The target is the archaeal small ribosomal subunit protein uS17, or possibly one domain of it. The binding site is a surface of beta strands and neighbouring loops, and the binder is a nanobody. All structures and outcomes here come from computation, not experiment.

Target sequence: MTRDIGIDVPEPSKECNDVHCPFHGKLSVRGQILVGTVISAKMDKSVVIERRYEKMVSKYQRYEKRRSIMHVHNPPCINAKVGDVVTVAECRPLSKTKSFVVIQSEGVQK

Starting nanobody: QWQLVESGGGLVQAGGSLRLSCTASGFDLRNFANGWYRQTAGNEREWVAAILSVRLKRYADSVKGRFTISRDNAKNTVYLQMNSLKPEDTAVYYCAAAQGFNGNRLTNIPYWGQGTPVTVSS

Predicted complex (target, then binder):
């Protein structure tokens, strides 16, 4: 059974038994939705995502590079992989470092 | 330098159509949530549409069914197809690239475009 997660996203085509899946388990999502790129998928049901941008420092056109990483729960029905651009939604803390879950993944295609 | 450049605005009769384009240089749009806002004189910018990924799209109620947002990753460009235009759609339209989305709002918007004016005459 695929739950309505309260965010208008396509349902995953696969089912899973993950209790922390917002579609097939009991996890609720609410609040912030972020976009990032998966840079690591070494741990079970987890990915590390990266977000990069440049910030102009107003003094005489100097740019500072900014990079954030975060650990995100990766439900098996989505199973995001390294290089994928993912949409992640805020949830309750699942561990000290995970409070977001992947809700949609797009492959790396230019 | 990171830039967003809008184009495609102009004068059009009510019931007509326009396609707005927003091209990014210096960064890949696919790594951001992208969207369109519009602004009339004396008012704050109003959210119109967002695309969070190739398939995740959202629209303000006032434009739902008439406007379509899309993105061409190869051209690094986001589009707003505006059909069945009404005089109420007259505004300056701004493209935005943001780190996320919460409710009906893009969040952490590092870049806005310069704006492209759209006038819909009756």
């Amino acid at each position: 059974m695929t739950r309505d997660i309260g965010i208008d996203v396509p349902e995953p085509s696969k089912e899973c038994n993950d209790v922390h899946c917002p579609f097939h388990g009991k996890l609720s999502v609410r609040g912030q939705i972020l976009v990032g790129t998966v840079i690591s998928a070494k741990m079970d049901k987890s990915v590390v995502i990266e977000r990069r941008y440049e910030k102009m420092v107003s003094k005489y056109q100097r740019y500072e590079k900014r990079r954030s990483i975060m650990h995100v729960h990766n439900p098996p029905c989505i199973n995001a992989k390294v290089g994928d651009v993912v949409t992640v939604a805020e949830c309750r803390p699942l561990s000290k470092t995970k409070s977001f879950v992947v809700i949609q993944s797009e492959g790396v295609q230019k | 330098q990171w830039q967003l450049v809008e184009s495609g605005g102009g004068l059009v009769q009510a019931g007509g159509s326009l396609r707005l384009s927003c091209t990014a240089s210096g960064f890949d749009l696919r790594n951001f949530a992208n969207g369109w806002y519009r602004q009339t004189a004396g008012n704050e910018r109003e959210w119109v549409a967002a695309i969070l990924s190739v398939r995740l799209k959202r629209y303000a109620d006032s434009v739902k069914g008439r406007f379509t947002i899309s993105r061409d990753n190869a051209k690094n460009t986001v589009y707003l197809q505006m059909n069945s235009l009404k005089p109420e759609d007259t505004a300056v339209y701004y493209c935005a690239a943001a780190q996320g989305f919460n409710g009906n709002r893009l969040t952490n918007i590092p870049y806005w475009g310069q704006g492209t004016p759209v006038t819909v005459s009756s």

Each round compares a variant with the reference, the best design so far. Residues belong to the nanobody unless marked as the target's.

## Round 1: positions 30, 53 and 111

Is R30L+S53Y+Y111N predicted to outperform the starting design in binding?

Result: No; it is predicted to underperform badly. In the reference, R30 rests against target V85 and S53 hydrogen-bonds to target Q104. The variant cannot be placed reliably on the target, so its contacts offer no explanation.

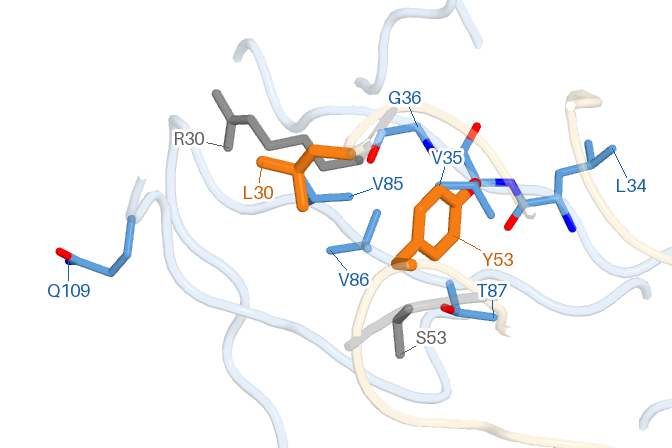
S53Y and R30L are overlaid on the reference pose near target V35, V85 and T87, with old side chains gray, new ones orange and target residues blue. Throughout, dashed lines are the polar contacts of just the one model drawn; only those that persist from model to model count as bonds in the text.

## Round 2: position 53

What does S53T mean for target engagement?

Result: Probably no change in predicted engagement. This CDR2 position trades its hydrogen bond to target Q104 for packing against the same residue, and L56 reaches target I33. Gains and losses may cancel, and the reference stays.

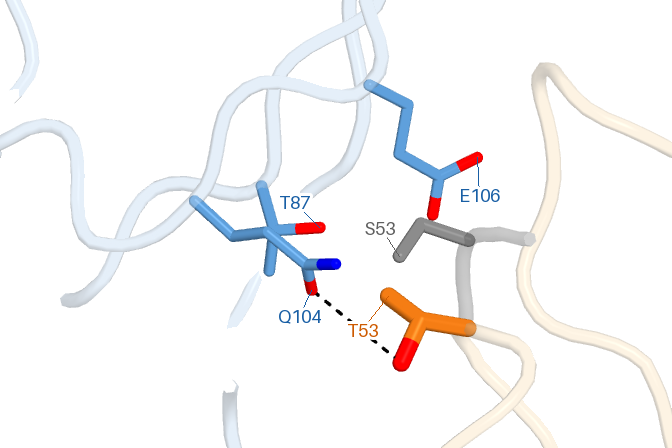
S53T is shown with target T87, Q104 and E106.

## Round 3: position 32

How's binding affected by F32Y?

Result: It isn't, really, according to the prediction. In CDR1, F32 only grazes target V35 and R52, whereas tyrosine lies against target R52 and hydrogen-bonds to its backbone. Packing grows elsewhere too, but W2 loses its hydrogen bond to target E54, perhaps offsetting the gains. The substitution is dropped.

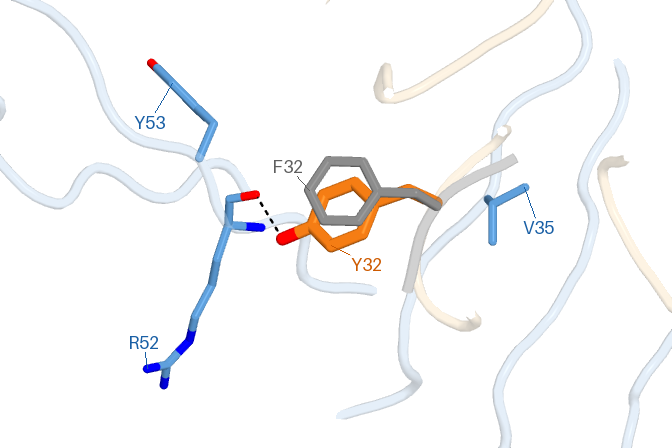
F32Y is shown with target V35, R52 and Y53.

## Round 4: positions 32, 101 and 111

Is F32Q+F101Y+Y111K expected to bind better than the reference?

Result: No; it is expected to underperform. All three positions keep their contacts, including the backbone hydrogen bond from residue 101 to target I33. The cost may be indirect, since W2 loses its packing against target Y53, as does N102 against target G31.

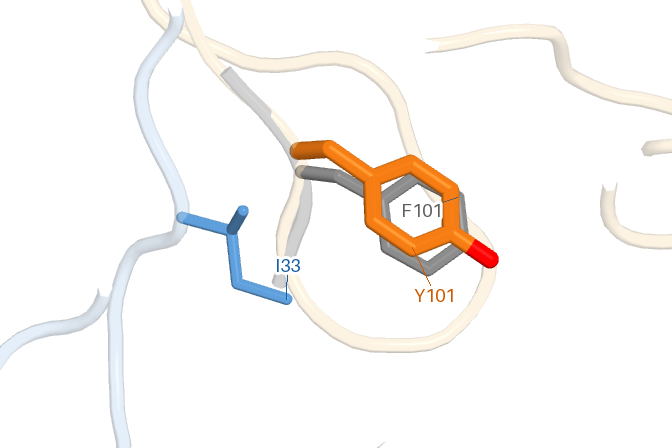
F101Y is shown beside target I33.

## Round 5: position 110

What follows from P110Y for target engagement?

Result: Probably stronger engagement, as modelled. The CDR3 proline has no lasting contact, while tyrosine settles against target R51 and Y53. Its broad ring plausibly suits the flat faces of arginine and another aromatic residue. This variant becomes the reference.

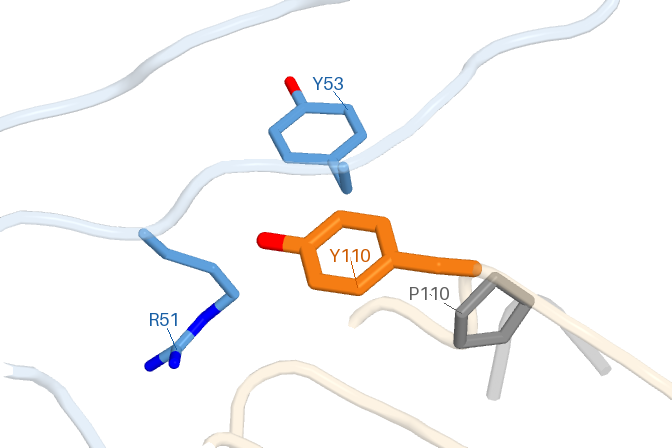
P110Y is shown with target R51 and Y53.

## Round 6: positions 30, 99 and 100

How's binding affected by R30W+Q99N+G100V?

Result: Negatively, in the prediction. W30 reaches target Q109, N99 adds hydrogen bonds to the target backbone, and V100 meets target L34. However, W2 and Y111 lose contacts in the target's Y53 and E54 patch, which may outweigh those additions.

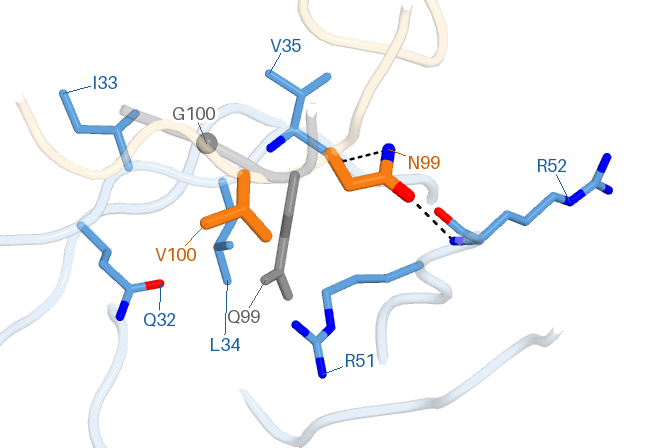
Q99N and G100V are shown with target L34, V35, R51 and R52.

## Round 7: positions 31, 58 and 111

Does N31E+R58K+Y111F outperform the reference in modelled binding?

Result: No; predicted performance is on par, and the reference stays. Positions 31 and 58 make little contact before or after. F111 gives up tyrosine's hydrogen bond to the backbone of target E54 and its packing against target Y53, but W2 picks up that packing, possibly compensating.

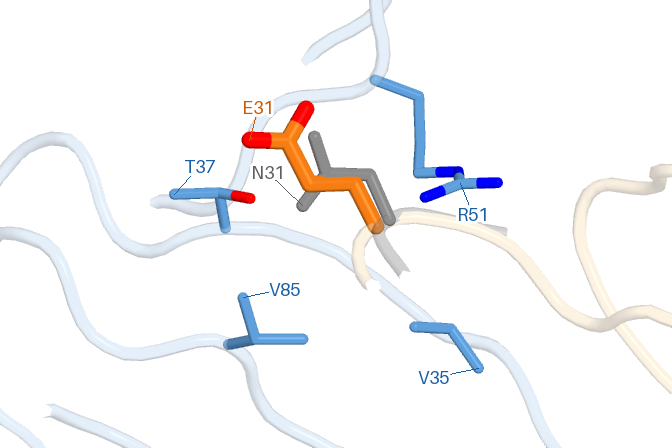
N31E is shown with target V35, T37, R51 and V85.

## Round 8: positions 31, 53 and 56

What should N31L+S53T+L56I do to target engagement?

Result: Probably strengthen it, the model suggests. Where asparagine only brushed the surface, L31 sits against target V85, a sensible hydrophobic pairing. T53 loses the hydrogen bond to target Q104, and I56 keeps only target I7 among leucine's partners. L31 is a plausible contributor, though this round does not isolate it. All three carry forward.

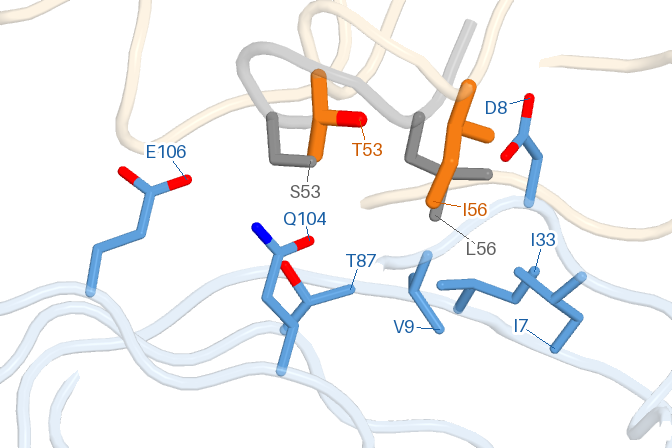
L56I and S53T are shown with target I7, V9, T87 and Q104.

## Round 9: positions 52, 56 and 102

How's binding affected by L52Y+I56S+N102H?

Result: Very negatively, as computed. L52 covers the target's hydrophobic I33, L34 and V35, but tyrosine lies against target V9 and T87 instead. S56 swaps packing for hydrogen bonds, H102 loses target Q32, and R55 loses its salt bridge to target D8. Leaving the hydrophobic strand may be costly, although the three effects cannot be separated.

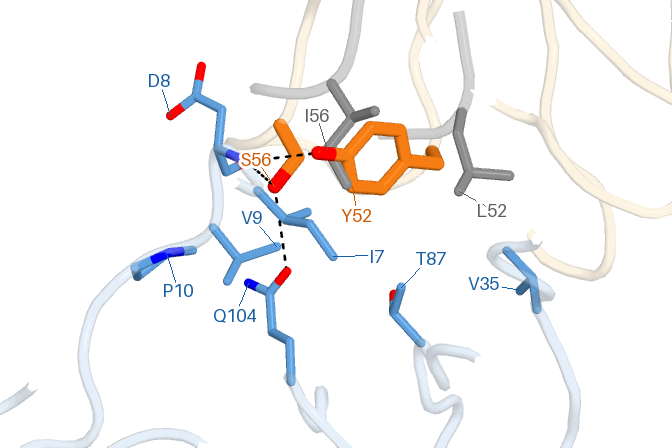
L52Y and I56S are shown with target D8, V9, T87 and Q104.

## Round 10: positions 30, 31 and 52

Is R30E+L31I+L52V predicted to beat the reference in binding?

Result: No; it is predicted to fall far short. I31 keeps the contact with target V85, and position 30 remains marginal. The shorter V52 only skims the strand that leucine covered, making lost reach a likely but unproven cause.

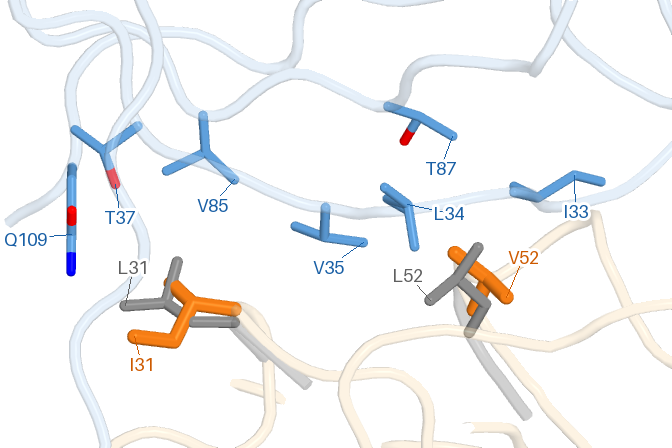
L52V and L31I are shown with target I33, L34, V35 and V85.

## Round 11: position 31

What is the consequence of L31W for target engagement?

Result: Probably weaker engagement, by the prediction. Leucine rests on target V85, whereas tryptophan lies against target T37. The large ring may not fit where leucine does, suggesting that hydrophobicity alone is not enough here.

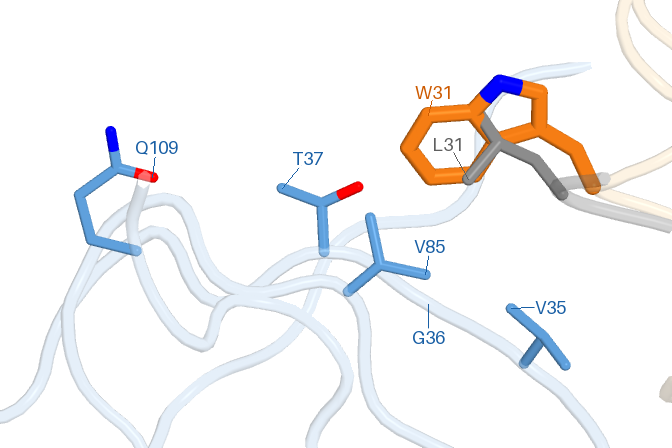
L31W is shown with target V35, T37 and V85.

## Round 12: position 100

How's binding affected by G100W?

Result: Negatively, in the model. Glycine scarcely meets the target, while tryptophan presses against target Q32 and L34. Meanwhile L52 loses target L34 and N102 loses target G31, so the added bulk seems to displace existing contacts.

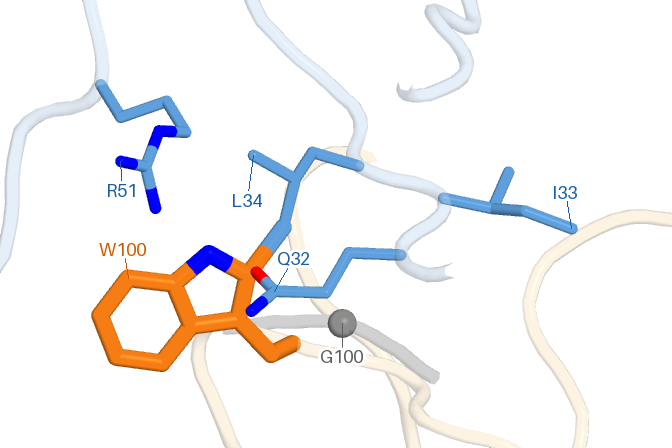
G100W is shown with target Q32, I33, L34 and R51.

## Round 13: position 52

Is L52D expected to outperform the reference in binding?

Result: No; it is expected to underperform by a wide margin. Packing against target I33, L34 and V35 disappears, along with the salt bridge from R55 to target D8. A short, charged side chain is presumably a poor match for this nonpolar patch, and here the loss traces to position 52 alone.

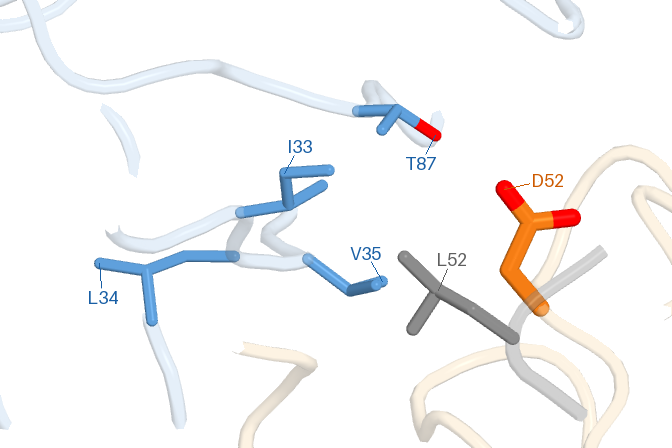
L52D is shown with target I33, L34, V35 and T87.

## Round 14: positions 30, 31 and 55

What does R30L+L31K+R55F mean for target engagement?

Result: Probably weaker engagement, as computed. L30 takes up the contact with target V85 that K31 gives away. F55 retains target P10 but loses target V9 and, being uncharged, the salt bridge to target D8. The losses at either position could contribute.

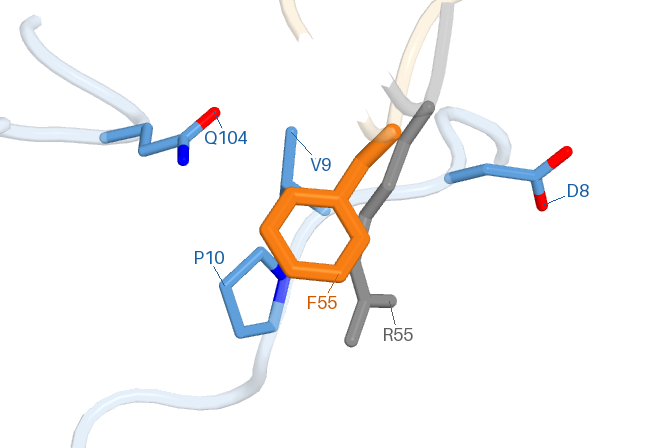
R55F is shown with target D8, V9 and P10.

## Round 15: positions 55, 101 and 102

How's binding affected by R55K+F101I+N102S?

Result: Positively, according to the prediction. K55 touches target D8 without arginine's salt bridge, I101 preserves the backbone hydrogen bond to target I33, and S102 eases away from target G31 and Q32. T107 gains packing against target Q32, but the contacts do not clearly explain the improvement. All three substitutions join the reference.

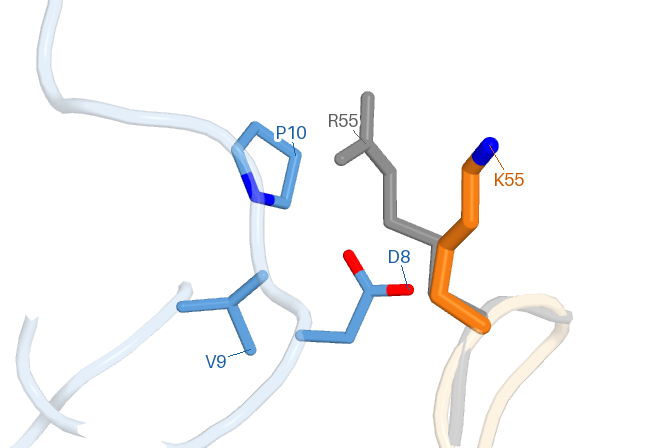
R55K is shown with target D8, V9 and P10.

## Round 16: positions 32, 56 and 110

Does F32W+I56K+Y110F surpass the reference in modelled binding?

Result: No; it is predicted to do far worse, and no dependable bound structure emerges. In the reference, F32 and Y110 lean on target Y53, Y110 hydrogen-bonds to target R51, and I56 meets target I7 and V9. Extra bulk, a charge beside nonpolar residues or the missing hydroxyl could each be responsible.

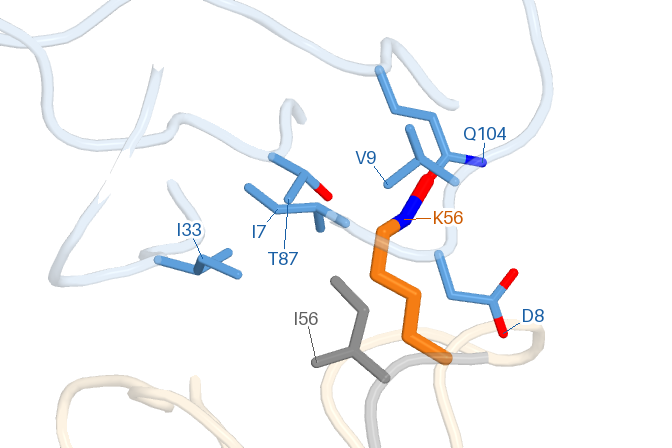
I56K is shown with target I7, D8, V9 and I33.

## Round 17: position 31

What should L31S do to target engagement?

Result: Probably weaken it greatly, the model suggests. Leucine fits against target V85 and Q109, while serine merely grazes target V35. The small, polar side chain apparently cannot replace that packing.

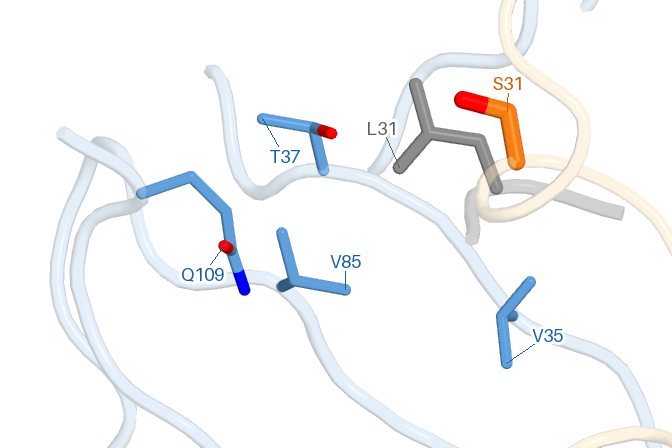
L31S is shown with target V35, V85 and Q109.

## Round 18: positions 28, 53 and 111

How's binding affected by D28N+T53R+Y111M?

Result: Negatively, as modelled. Position 28 contributes little contact either way. Unlike threonine, R53 lies against target V35, hydrogen-bonds to target T87 and forms a salt bridge with target E106. M111, however, trades tyrosine's hydrogen bond and packing at target E54 for contact with target Y63. That loss, or the cost of confining arginine, may outweigh the gains.

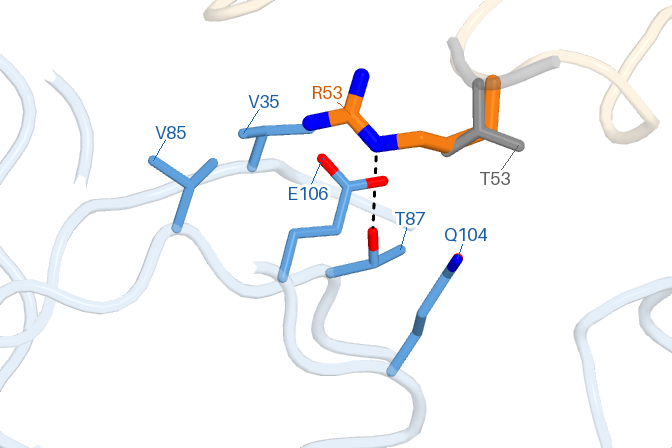
T53R is shown with target V35, T87 and E106.

## The best design

The round 15 variant is the best overall, with predicted binding far better than the start's. It carries N31L+S53T+R55K+L56I+F101I+N102S+P110Y, and its interface is modelled with confidence.

Final sequence: QWQLVESGGGLVQAGGSLRLSCTASGFDLRLFANGWYRQTAGNEREWVAAILTVKIKRYADSVKGRFTISRDNAKNTVYLQMNSLKPEDTAVYYCAAAQGISGNRLTNIYYWGQGTPVTVSS

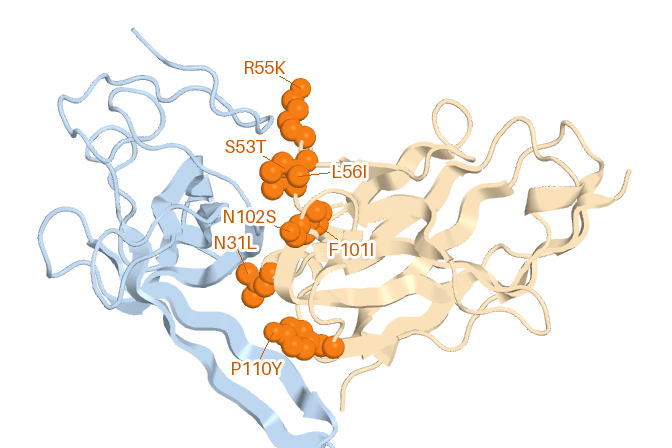
The whole complex shows the target in pale blue and the nanobody in pale orange, with side chains that differ from the start as orange spheres.

## What does this target want from a binder?

The predictions favor well-fitted hydrophobic side chains on the target's strands. Single substitutions give the clearest support to leucine at 52, over target I33, L34 and V35; leucine at 31, against target V85; and tyrosine at 110, beside target R51 and Y53. Glycine is preferred to tryptophan at 100, perhaps because it leaves room for its neighbours.

Around this core, the favored design places I56 against target I7 and V9, K55 beside target D8, and the aromatic W2 and Y111 at target E54, though none is tested alone. Residue 101 bonds to target I33 through its backbone, whether the side chain is phenylalanine, tyrosine or isoleucine. Position 53 accepts serine or threonine about equally.

The predictions argue against aspartate at 52, serine or tryptophan at 31, and bulk at 100. Valine and tyrosine at 52 are also suspect, although both appear only alongside other substitutions. Extra hydrogen bonds or salt bridges do not reliably improve predicted binding when existing packing is lost.